The target is acyl carrier protein from Enterobacterales.

Target sequence: MNSSFSDGDTLNKEQNTTHQMRREARIRDILIDCLGCDEQDITPEKHLVDDLYADSVALIDMVIMISEKFKIEMTEKDFMHINTVKDLYRWTENHFQ

Starting minibinder sequence: PREMMRYVRKAMKIGRDTGNPEFVRFLERIMERLEEVEAEEDEEAAEPLARGVANGLRIFLAVAAKQDPKVRKRLEELAAQ

Computed backbone of the complex, before any changes:
């Protein structure tokens, strides 16, 4: 067995990771616009409410912008389980697998 | 977006009648977004914005209904009309 299957899997994984990194950068831009926070403060473990100080209006503006920019819809169940920046990243990654 | 605007105006009255100024403030924001959709001349740009606003409104109403049973009851009555 040669490495052709491994090479193909590695290239697809790298391309998917690059696409997700670009989506995550767009999400950070949306958070800056909605929350007025500094990009350097937007790390995966930050809580949108407790650490980035989102209020309810800002959180829904975030949903509007994500839905518009990515052309996807967030469910009420999804919204209720998104608390951190990493939760947003994971949610977005799952929709574009 | 005209039907959604009519619904939002009725929902704002519910917020005022129940003494919920944050509910009203958010719905005023939704109205501003809907006016942007109406003003957008490029239909390809308007559609994603309209879909985004509808998504945000749906989530907002669901969250508000869970937090306040009086709001939930009034919203259910509004939807039955």
């Amino acid at each position: 067995m040669n490495s052709s299957f491994s090479d193909g899997d590695t290239l697809n994984k790298e391309q998917n990771t690059t696409h997700q990194m670009r989506r995550e950068a767009r999400i950070r831009d949306i958070l800056i616009d909605c929350l007025g926070c500094d990009e350097q403060d937007i790390t995966p473990e930050k809580h949108l409410v407790d650490d980035l100080y989102a209020d309810s209006v800002a959180l829904i503006d975030m949903v509007i912008m994500i839905s518009e920019k990515f052309k996807i819809e967030m469910t009420e169940k999804d919204f209720m389980h998104i608390n951190t920046v990493k939760d947003l990243y994971r949610w977005t990654e799952n929709h574009f697998q | 977006p005209r039907e959604m605007m009519r619904y939002v105006r009725k929902a704002m009255k519910i917020g005022r009648d129940t003494g919920n100024p944050e509910f009203v403030r958010f719905l005023e924001r939704i109205m501003e977004r809907l006016e942007e959709v109406e003003a957008e001349e490029d239909e390809e740009a308007a559609e994603p914005l309209a879909r985004g606003v509808a998504n945000g409104l749906r989530i907002f109403l669901a969250v508000a209904a869970k937090q306040d049973p009086k709001v939930r009851k009034r919203l259910e009555e509004l939807a039955a009309q």

All structures and outcomes here are computed rather than measured, so take them as plausible but untested predictions.

We begin with F26Y+R51K+I59V in the binder, and predicted affinity decreases sharply against the starting design, our baseline. On helix 2, Y26 gains a hydrogen bond to target S56 but leaves target I60. On helix 3, K51 drops the salt bridge to target E73, and the shorter V59 no longer reaches target I60, M74 or T75. Any of these losses could matter, and we cannot separate them.

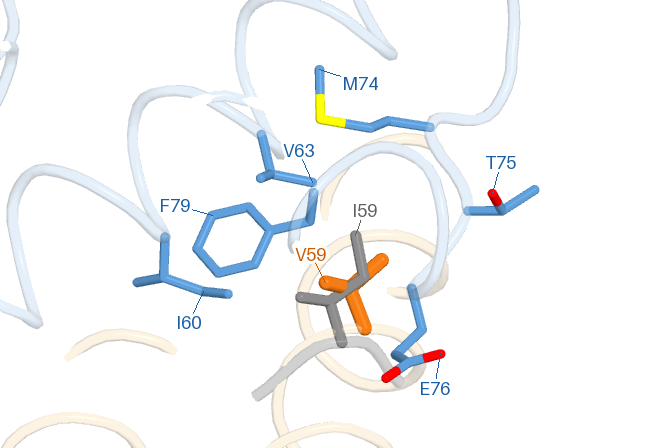
Binder I59V near target I60, V63, M74 and F79, with the old side chain in gray, the new one in orange and target residues in blue. Only one of the repeated predictions is pictured each time, with dashes for its possible hydrogen bonds; the discussion ignores those that don't recur across predictions.

With I30M+V53T, predicted affinity is essentially unchanged. The longer M30 rests against target I64, which isoleucine only grazes, while binder position 53 stays at the fringe of that same residue. Binder R33 swaps its salt bridge from target D61 to E68. These shifts bring no net benefit, so we keep the baseline.

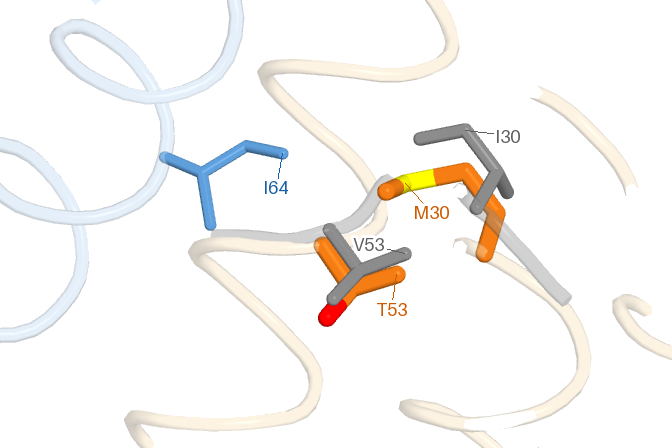
Binder I30M+V53T beside target I64.

Next is I59S alone, and the modelled interface deteriorates severely. In the baseline, binder I59 lies against target I60, V63, M74, T75, E76 and F79, a largely hydrophobic patch. With serine, the binder cannot be placed reliably. A small polar side chain probably leaves too much of that patch uncovered.

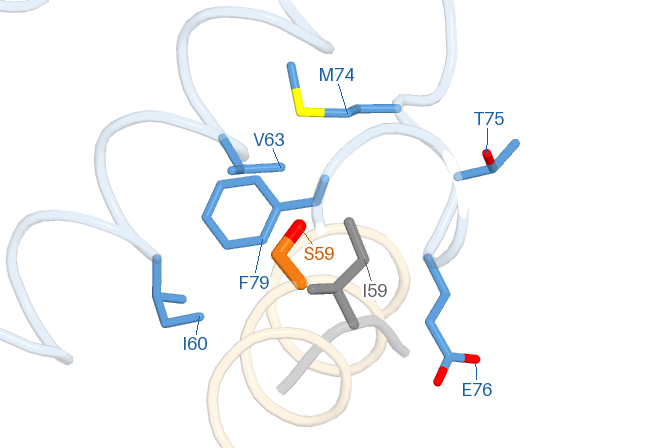
Binder I59S with target I60, V63, M74 and F79.

R29N+L49F+N55D brings a large decrease in predicted affinity. There is no dependable structure, so we reason from the baseline: R29 pairs with target D61, L49 touches target E68, and N55 hydrogen-bonds to the backbone of target M74. Removing a positive charge and adding a negative one plausibly suits this acidic surface poorly. Aspartate also lacks asparagine's side-chain hydrogen-bond donor.

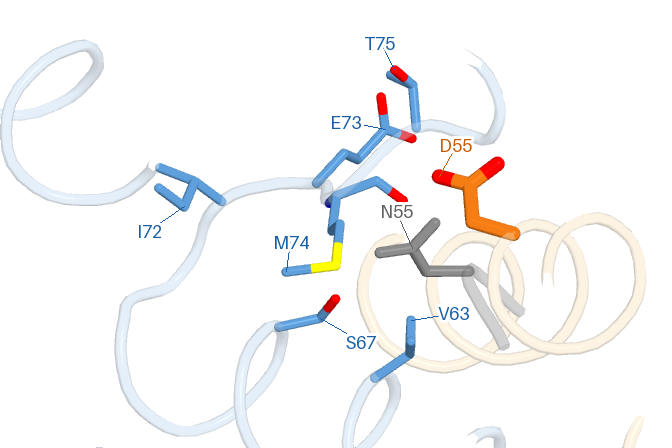
Binder N55D with target S67, E73 and M74.

For R58Y+I59F, the modelled interface deteriorates greatly, and the binding geometry becomes uncertain. Tyrosine cannot reproduce the salt bridges from binder R58 to target E73 and E76, while phenylalanine puts a rigid ring where I59 meets the hydrophobic patch. Lost charge pairing, crowding or both could be responsible.

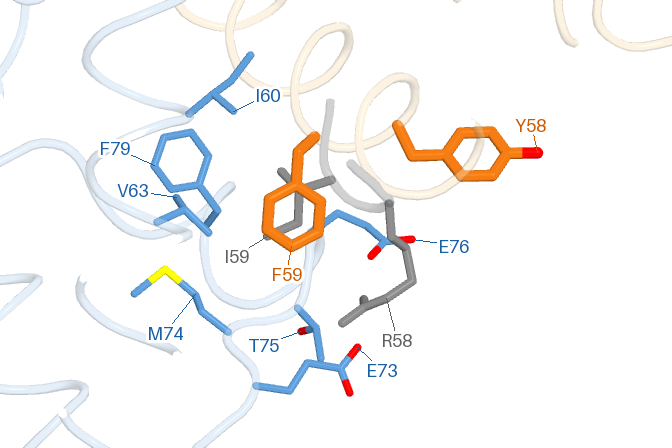
Binder R58Y+I59F with target V63, E73, E76 and F79.

What about I59L by itself? Predicted affinity decreases steeply. Leucine keeps most of isoleucine's partners but loses target I60, and binder N55 switches from packing against target S67 to hydrogen-bonding with it. These modest changes hardly explain so large an effect. Since leucine and isoleucine differ in branching rather than size, we can infer that shape matters here.

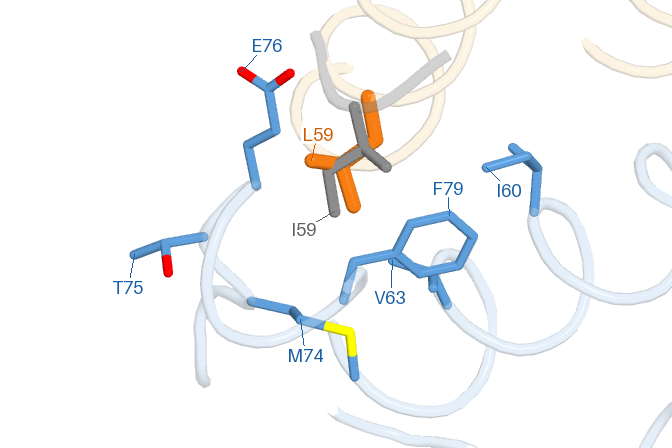
Binder I59L among target I60, V63, M74 and F79.

The mutant R29K+P48E+N55T makes the modelled interface deteriorate badly, leaving no trustworthy arrangement to inspect. Lysine retains the charge that binder R29 offers target D61, though with different geometry. Glutamate replaces a proline lying against target E68 and K71. Threonine may be too short for the bond that N55 makes to the backbone of target M74, but its share of the loss is unknown.

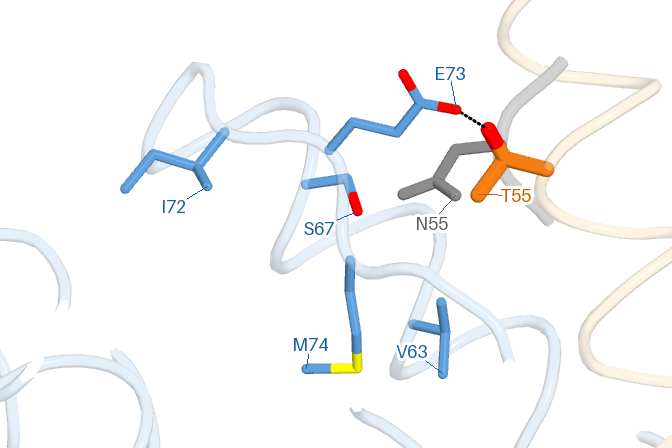
Binder N55T near target S67, E73 and M74.

With M5K+P48S+G52A, predicted affinity decreases a great deal. Binder position 5, on helix 1, has no lasting target contact in either form. S48 largely gives up proline's packing against target E68 and K71, while A52 adds contact with target I64, S67 and E68. Binder E22 also comes close to the like-charged target D55. Lost packing, repulsion or crowding by the new methyl group could each contribute.

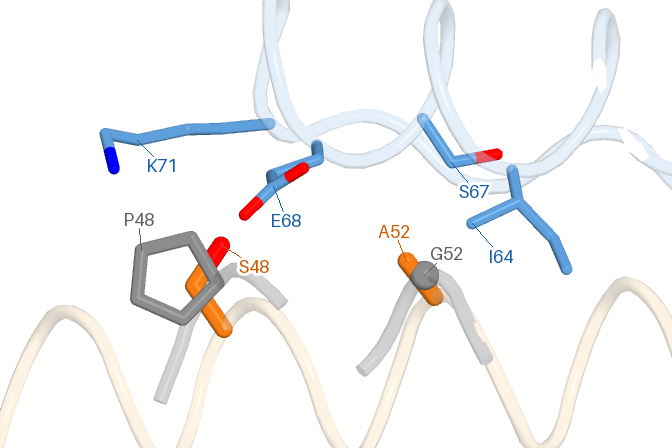
Binder P48S+G52A with target I64, S67, E68 and K71.

V53I+V63K leaves predicted affinity about level, and the starting design remains the baseline. Binder position 53 only brushes target I64 with either side chain. Binder position 63 trades a glancing contact with target F79 and M80 for an equally faint one with target S56. Such light involvement may be why both substitutions are tolerated.

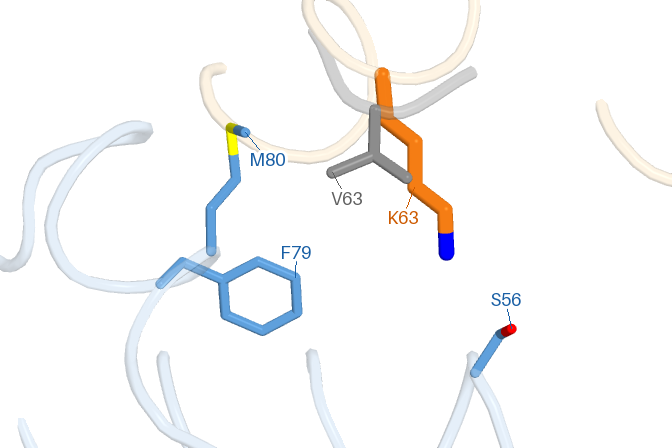
Binder V63K with target S56, F79 and M80.

Now take N55R, where the modelled interface deteriorates drastically. Asparagine fits against target S67 and E73 while bonding to the backbone of target M74; with arginine, no convincing complex emerges. A positive charge near an acidic residue is evidently not enough. This single substitution suggests that the site depends on asparagine's compact shape and hydrogen-bond geometry.

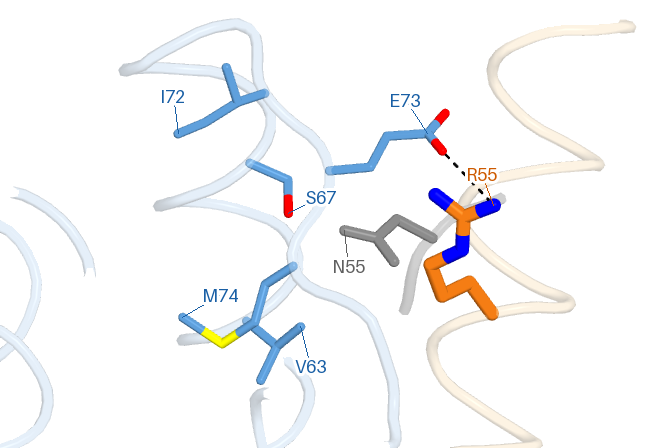
Binder N55R beside target S67, E73 and M74.

With F60L, on helix 3, predicted affinity increases. Both side chains only skim target I60. Elsewhere, binder F26 gains target S56, and binder F26 and I59 both lose contact with target I60. The contacts do not explain the gain, although a smaller side chain might let the helices settle differently. We carry F60L into the new baseline.

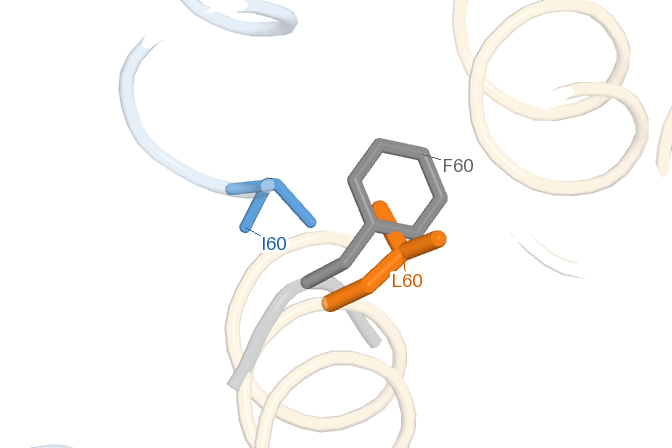
Binder F60L next to target I60.

On that baseline, N55D+I59K+K66R sharply decreases predicted affinity, and the binder's position is left unresolved. Aspartate removes the side-chain donor facing the backbone of target M74, and lysine puts a charge against hydrophobic target V63, M74 and F79. Both look more disruptive than arginine, which could in principle keep the salt bridge from binder K66 to target E76.

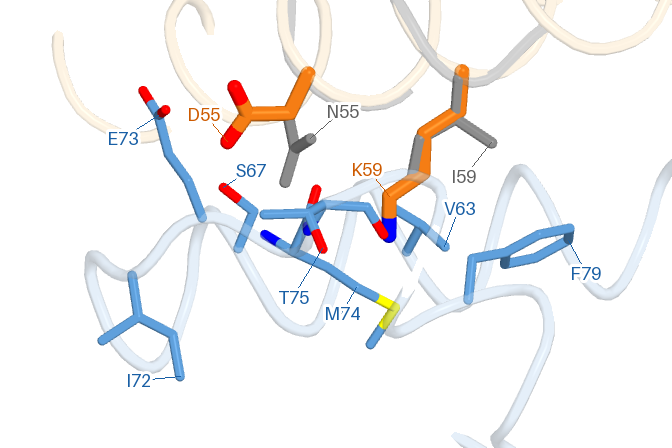
Binder N55D+I59K, laid onto the baseline's pose, with target V63, S67, E73, M74 and F79.

For R9E+F26A+G56A, the modelled interface improves. Binder position 9 has no steady partner on the target before or after. A26 keeps target S56 but loses V57, while A56 packs against target I60, V63 and I64, which glycine scarcely reaches. Binder I30 gains target I60, and binder R33 and V53 gain target I64, though N55 loses its packing against target S67. Broader hydrophobic contact may explain the result, and all three substitutions enter the baseline.

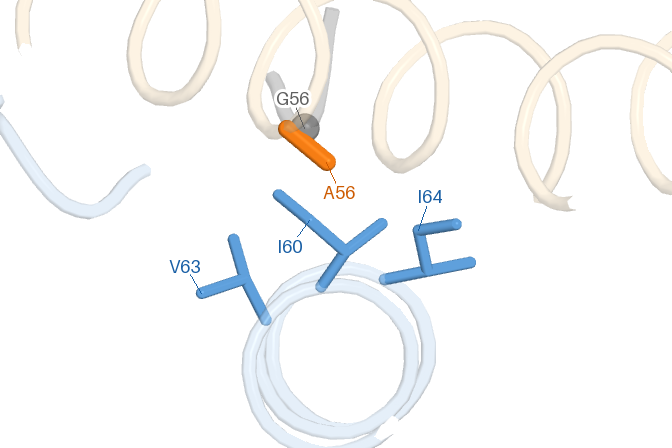
Binder G56A facing target I60, V63 and I64.

Then comes A26V+A56G, and predicted affinity increases. V26 spans target S56, V57 and I60, where alanine reaches only S56. The return to glycine gives up the packing at binder position 56, and R33 leaves target I64, but N55 regains target S67 and I59 regains target I60. Valine may cover the hydrophobic surface while glycine lets helix 3 settle, though neither is tested alone. This becomes the baseline, carrying R9E+F26V+F60L relative to the start.

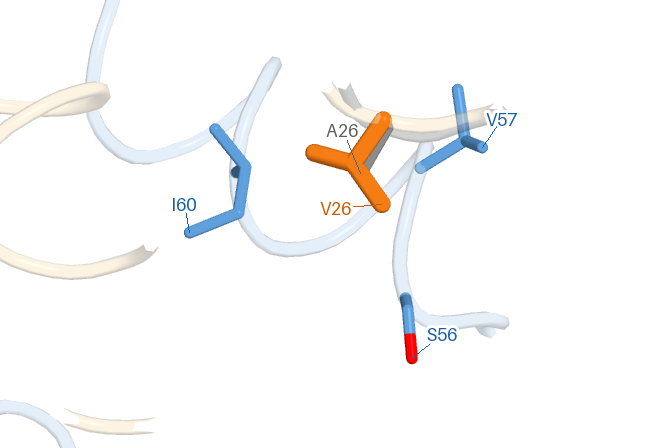
Binder A26V with target S56, V57 and I60.

G52K+K66Y causes the modelled interface to deteriorate severely, with no reliable placement of the binder. G52 sits just off target I64, S67 and E68, where a long lysine may not fit. Tyrosine, meanwhile, cannot form the salt bridge from binder K66 to target E76. Either could account for the loss.

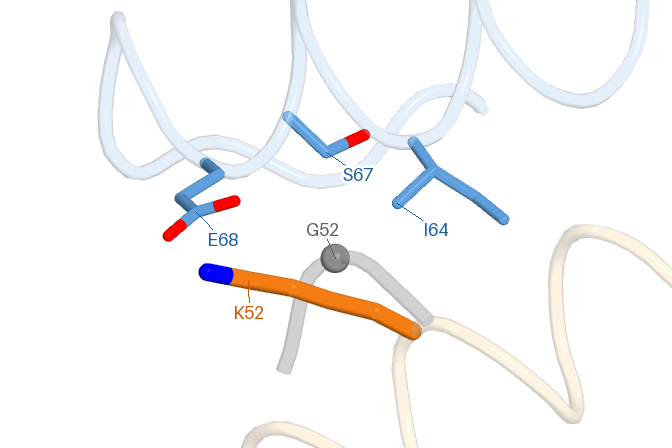
Binder G52K near target I64, S67 and E68.

With R25M+V53S+N55D, predicted affinity decreases heavily, and the complex is too uncertain to read. In the baseline, R25 hardly meets target V57, whereas V53 rests on target I64 and N55 bonds to the backbone of target M74. Serine would offer less hydrophobic surface, and aspartate would put a negative charge beside target E73. N55D is a recurring suspect, though always in company.

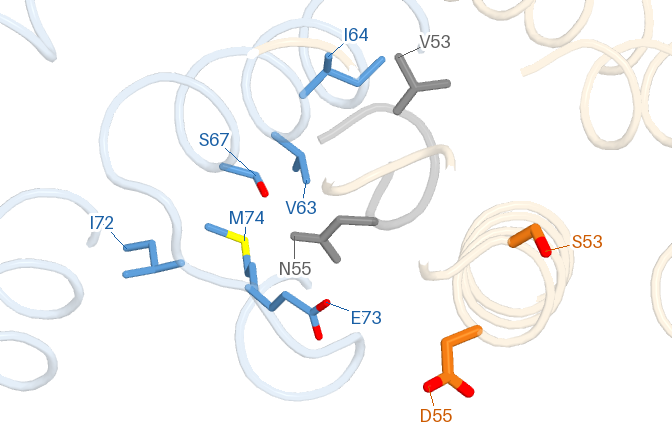
Binder V53S+N55D, laid onto the baseline's pose, with target I64, S67, E73 and M74.

For P48D+I59V, the modelled interface holds roughly steady, so the baseline stays. D48 replaces proline's packing with a salt bridge to target K71. V59 keeps target I60 and F79 and adds E76, but loses target V63, M74 and T75. Binder N55 gains a hydrogen bond to target S67, and K66 packs against target E76. These gains may offset the losses, so valine at binder position 59 is tolerable in some settings.

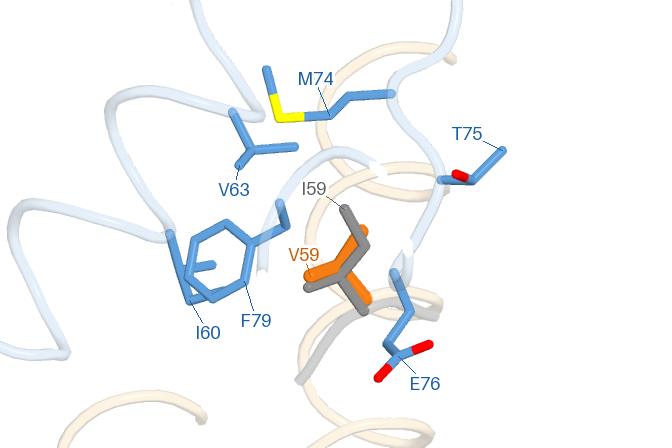
Binder I59V with target I60, V63, E76 and F79.

E22A+R33W+A62G makes little difference to predicted affinity and is not carried forward. W33 exchanges the salt bridge to target D61 for a hydrogen bond and lies across target D61, I64 and M65, while binder R25 gains target V57. Against that, A22 loses the hydrogen bond to target S56, and G62 nearly lets go of target E76. Binder P48 and I59 also lose target E68 and I60, respectively. Gains and losses seem to cancel.

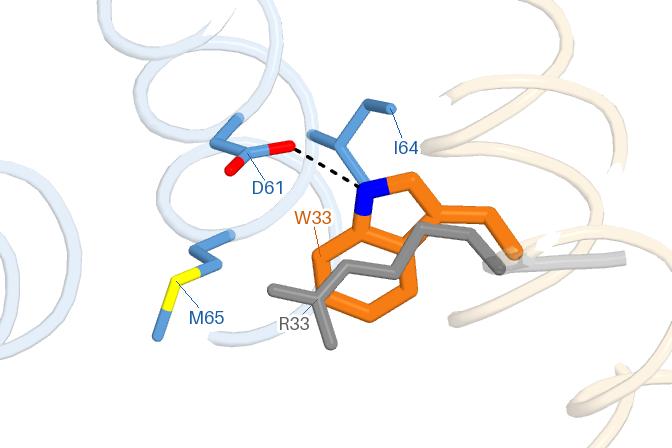
Binder R33W with target D61, I64 and M65.

The best design overall is therefore R9E+F26V+F60L, with a confidently modelled interface and a large increase in predicted affinity over the start.

Its sequence is: PREMMRYVEKAMKIGRDTGNPEFVRVLERIMERLEEVEAEEDEEAAEPLARGVANGLRILLAVAAKQDPKVRKRLEELAAQ

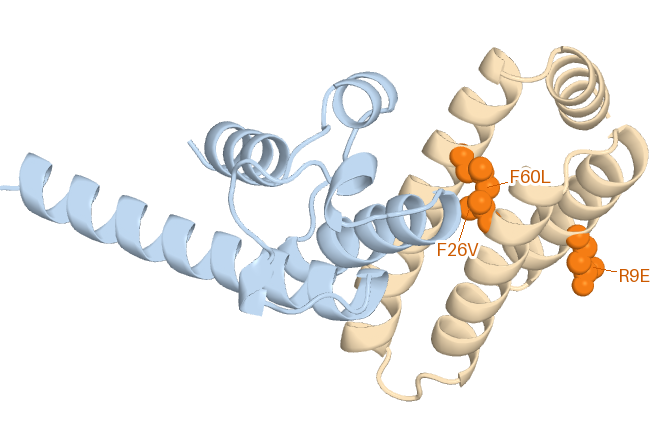
The whole final complex, with the target in pale blue, the binder in pale orange and the side chains that differ from the start as orange spheres.

So what does this target want from a binder? The predictions favor a closely fitted center on helix 3. Isoleucine at binder position 59 covers target I60, V63, M74, T75 and F79, and asparagine at binder position 55 hydrogen-bonds to the backbone of target M74. Beside them, the best model uses moderately sized hydrophobic side chains: V26 and I30 over the target's V57 and I60 region, V53 on target I64, and binder V63 on target F79. Leucine is preferred to phenylalanine at binder position 60, despite little direct contact.

Around that center, the predictions favor positive charges facing acidic residues: binder R29 and R33 with target D61, R58 with target E73, and K66 with target E76. Binder E22 adds a hydrogen bond to target S56, and P48 and L49 rest against target E68. There appears to be some freedom at these edges, since combinations containing W33 or D48 leave predicted affinity about the same.

The predictions argue against serine or even leucine at binder position 59, and against arginine at 55. With less certainty, because the substitutions come in groups, they also discourage aromatic or charged residues at 59, aspartate or threonine at 55, anything larger than glycine at 52, and removing salt bridges without supplying another contact in their place.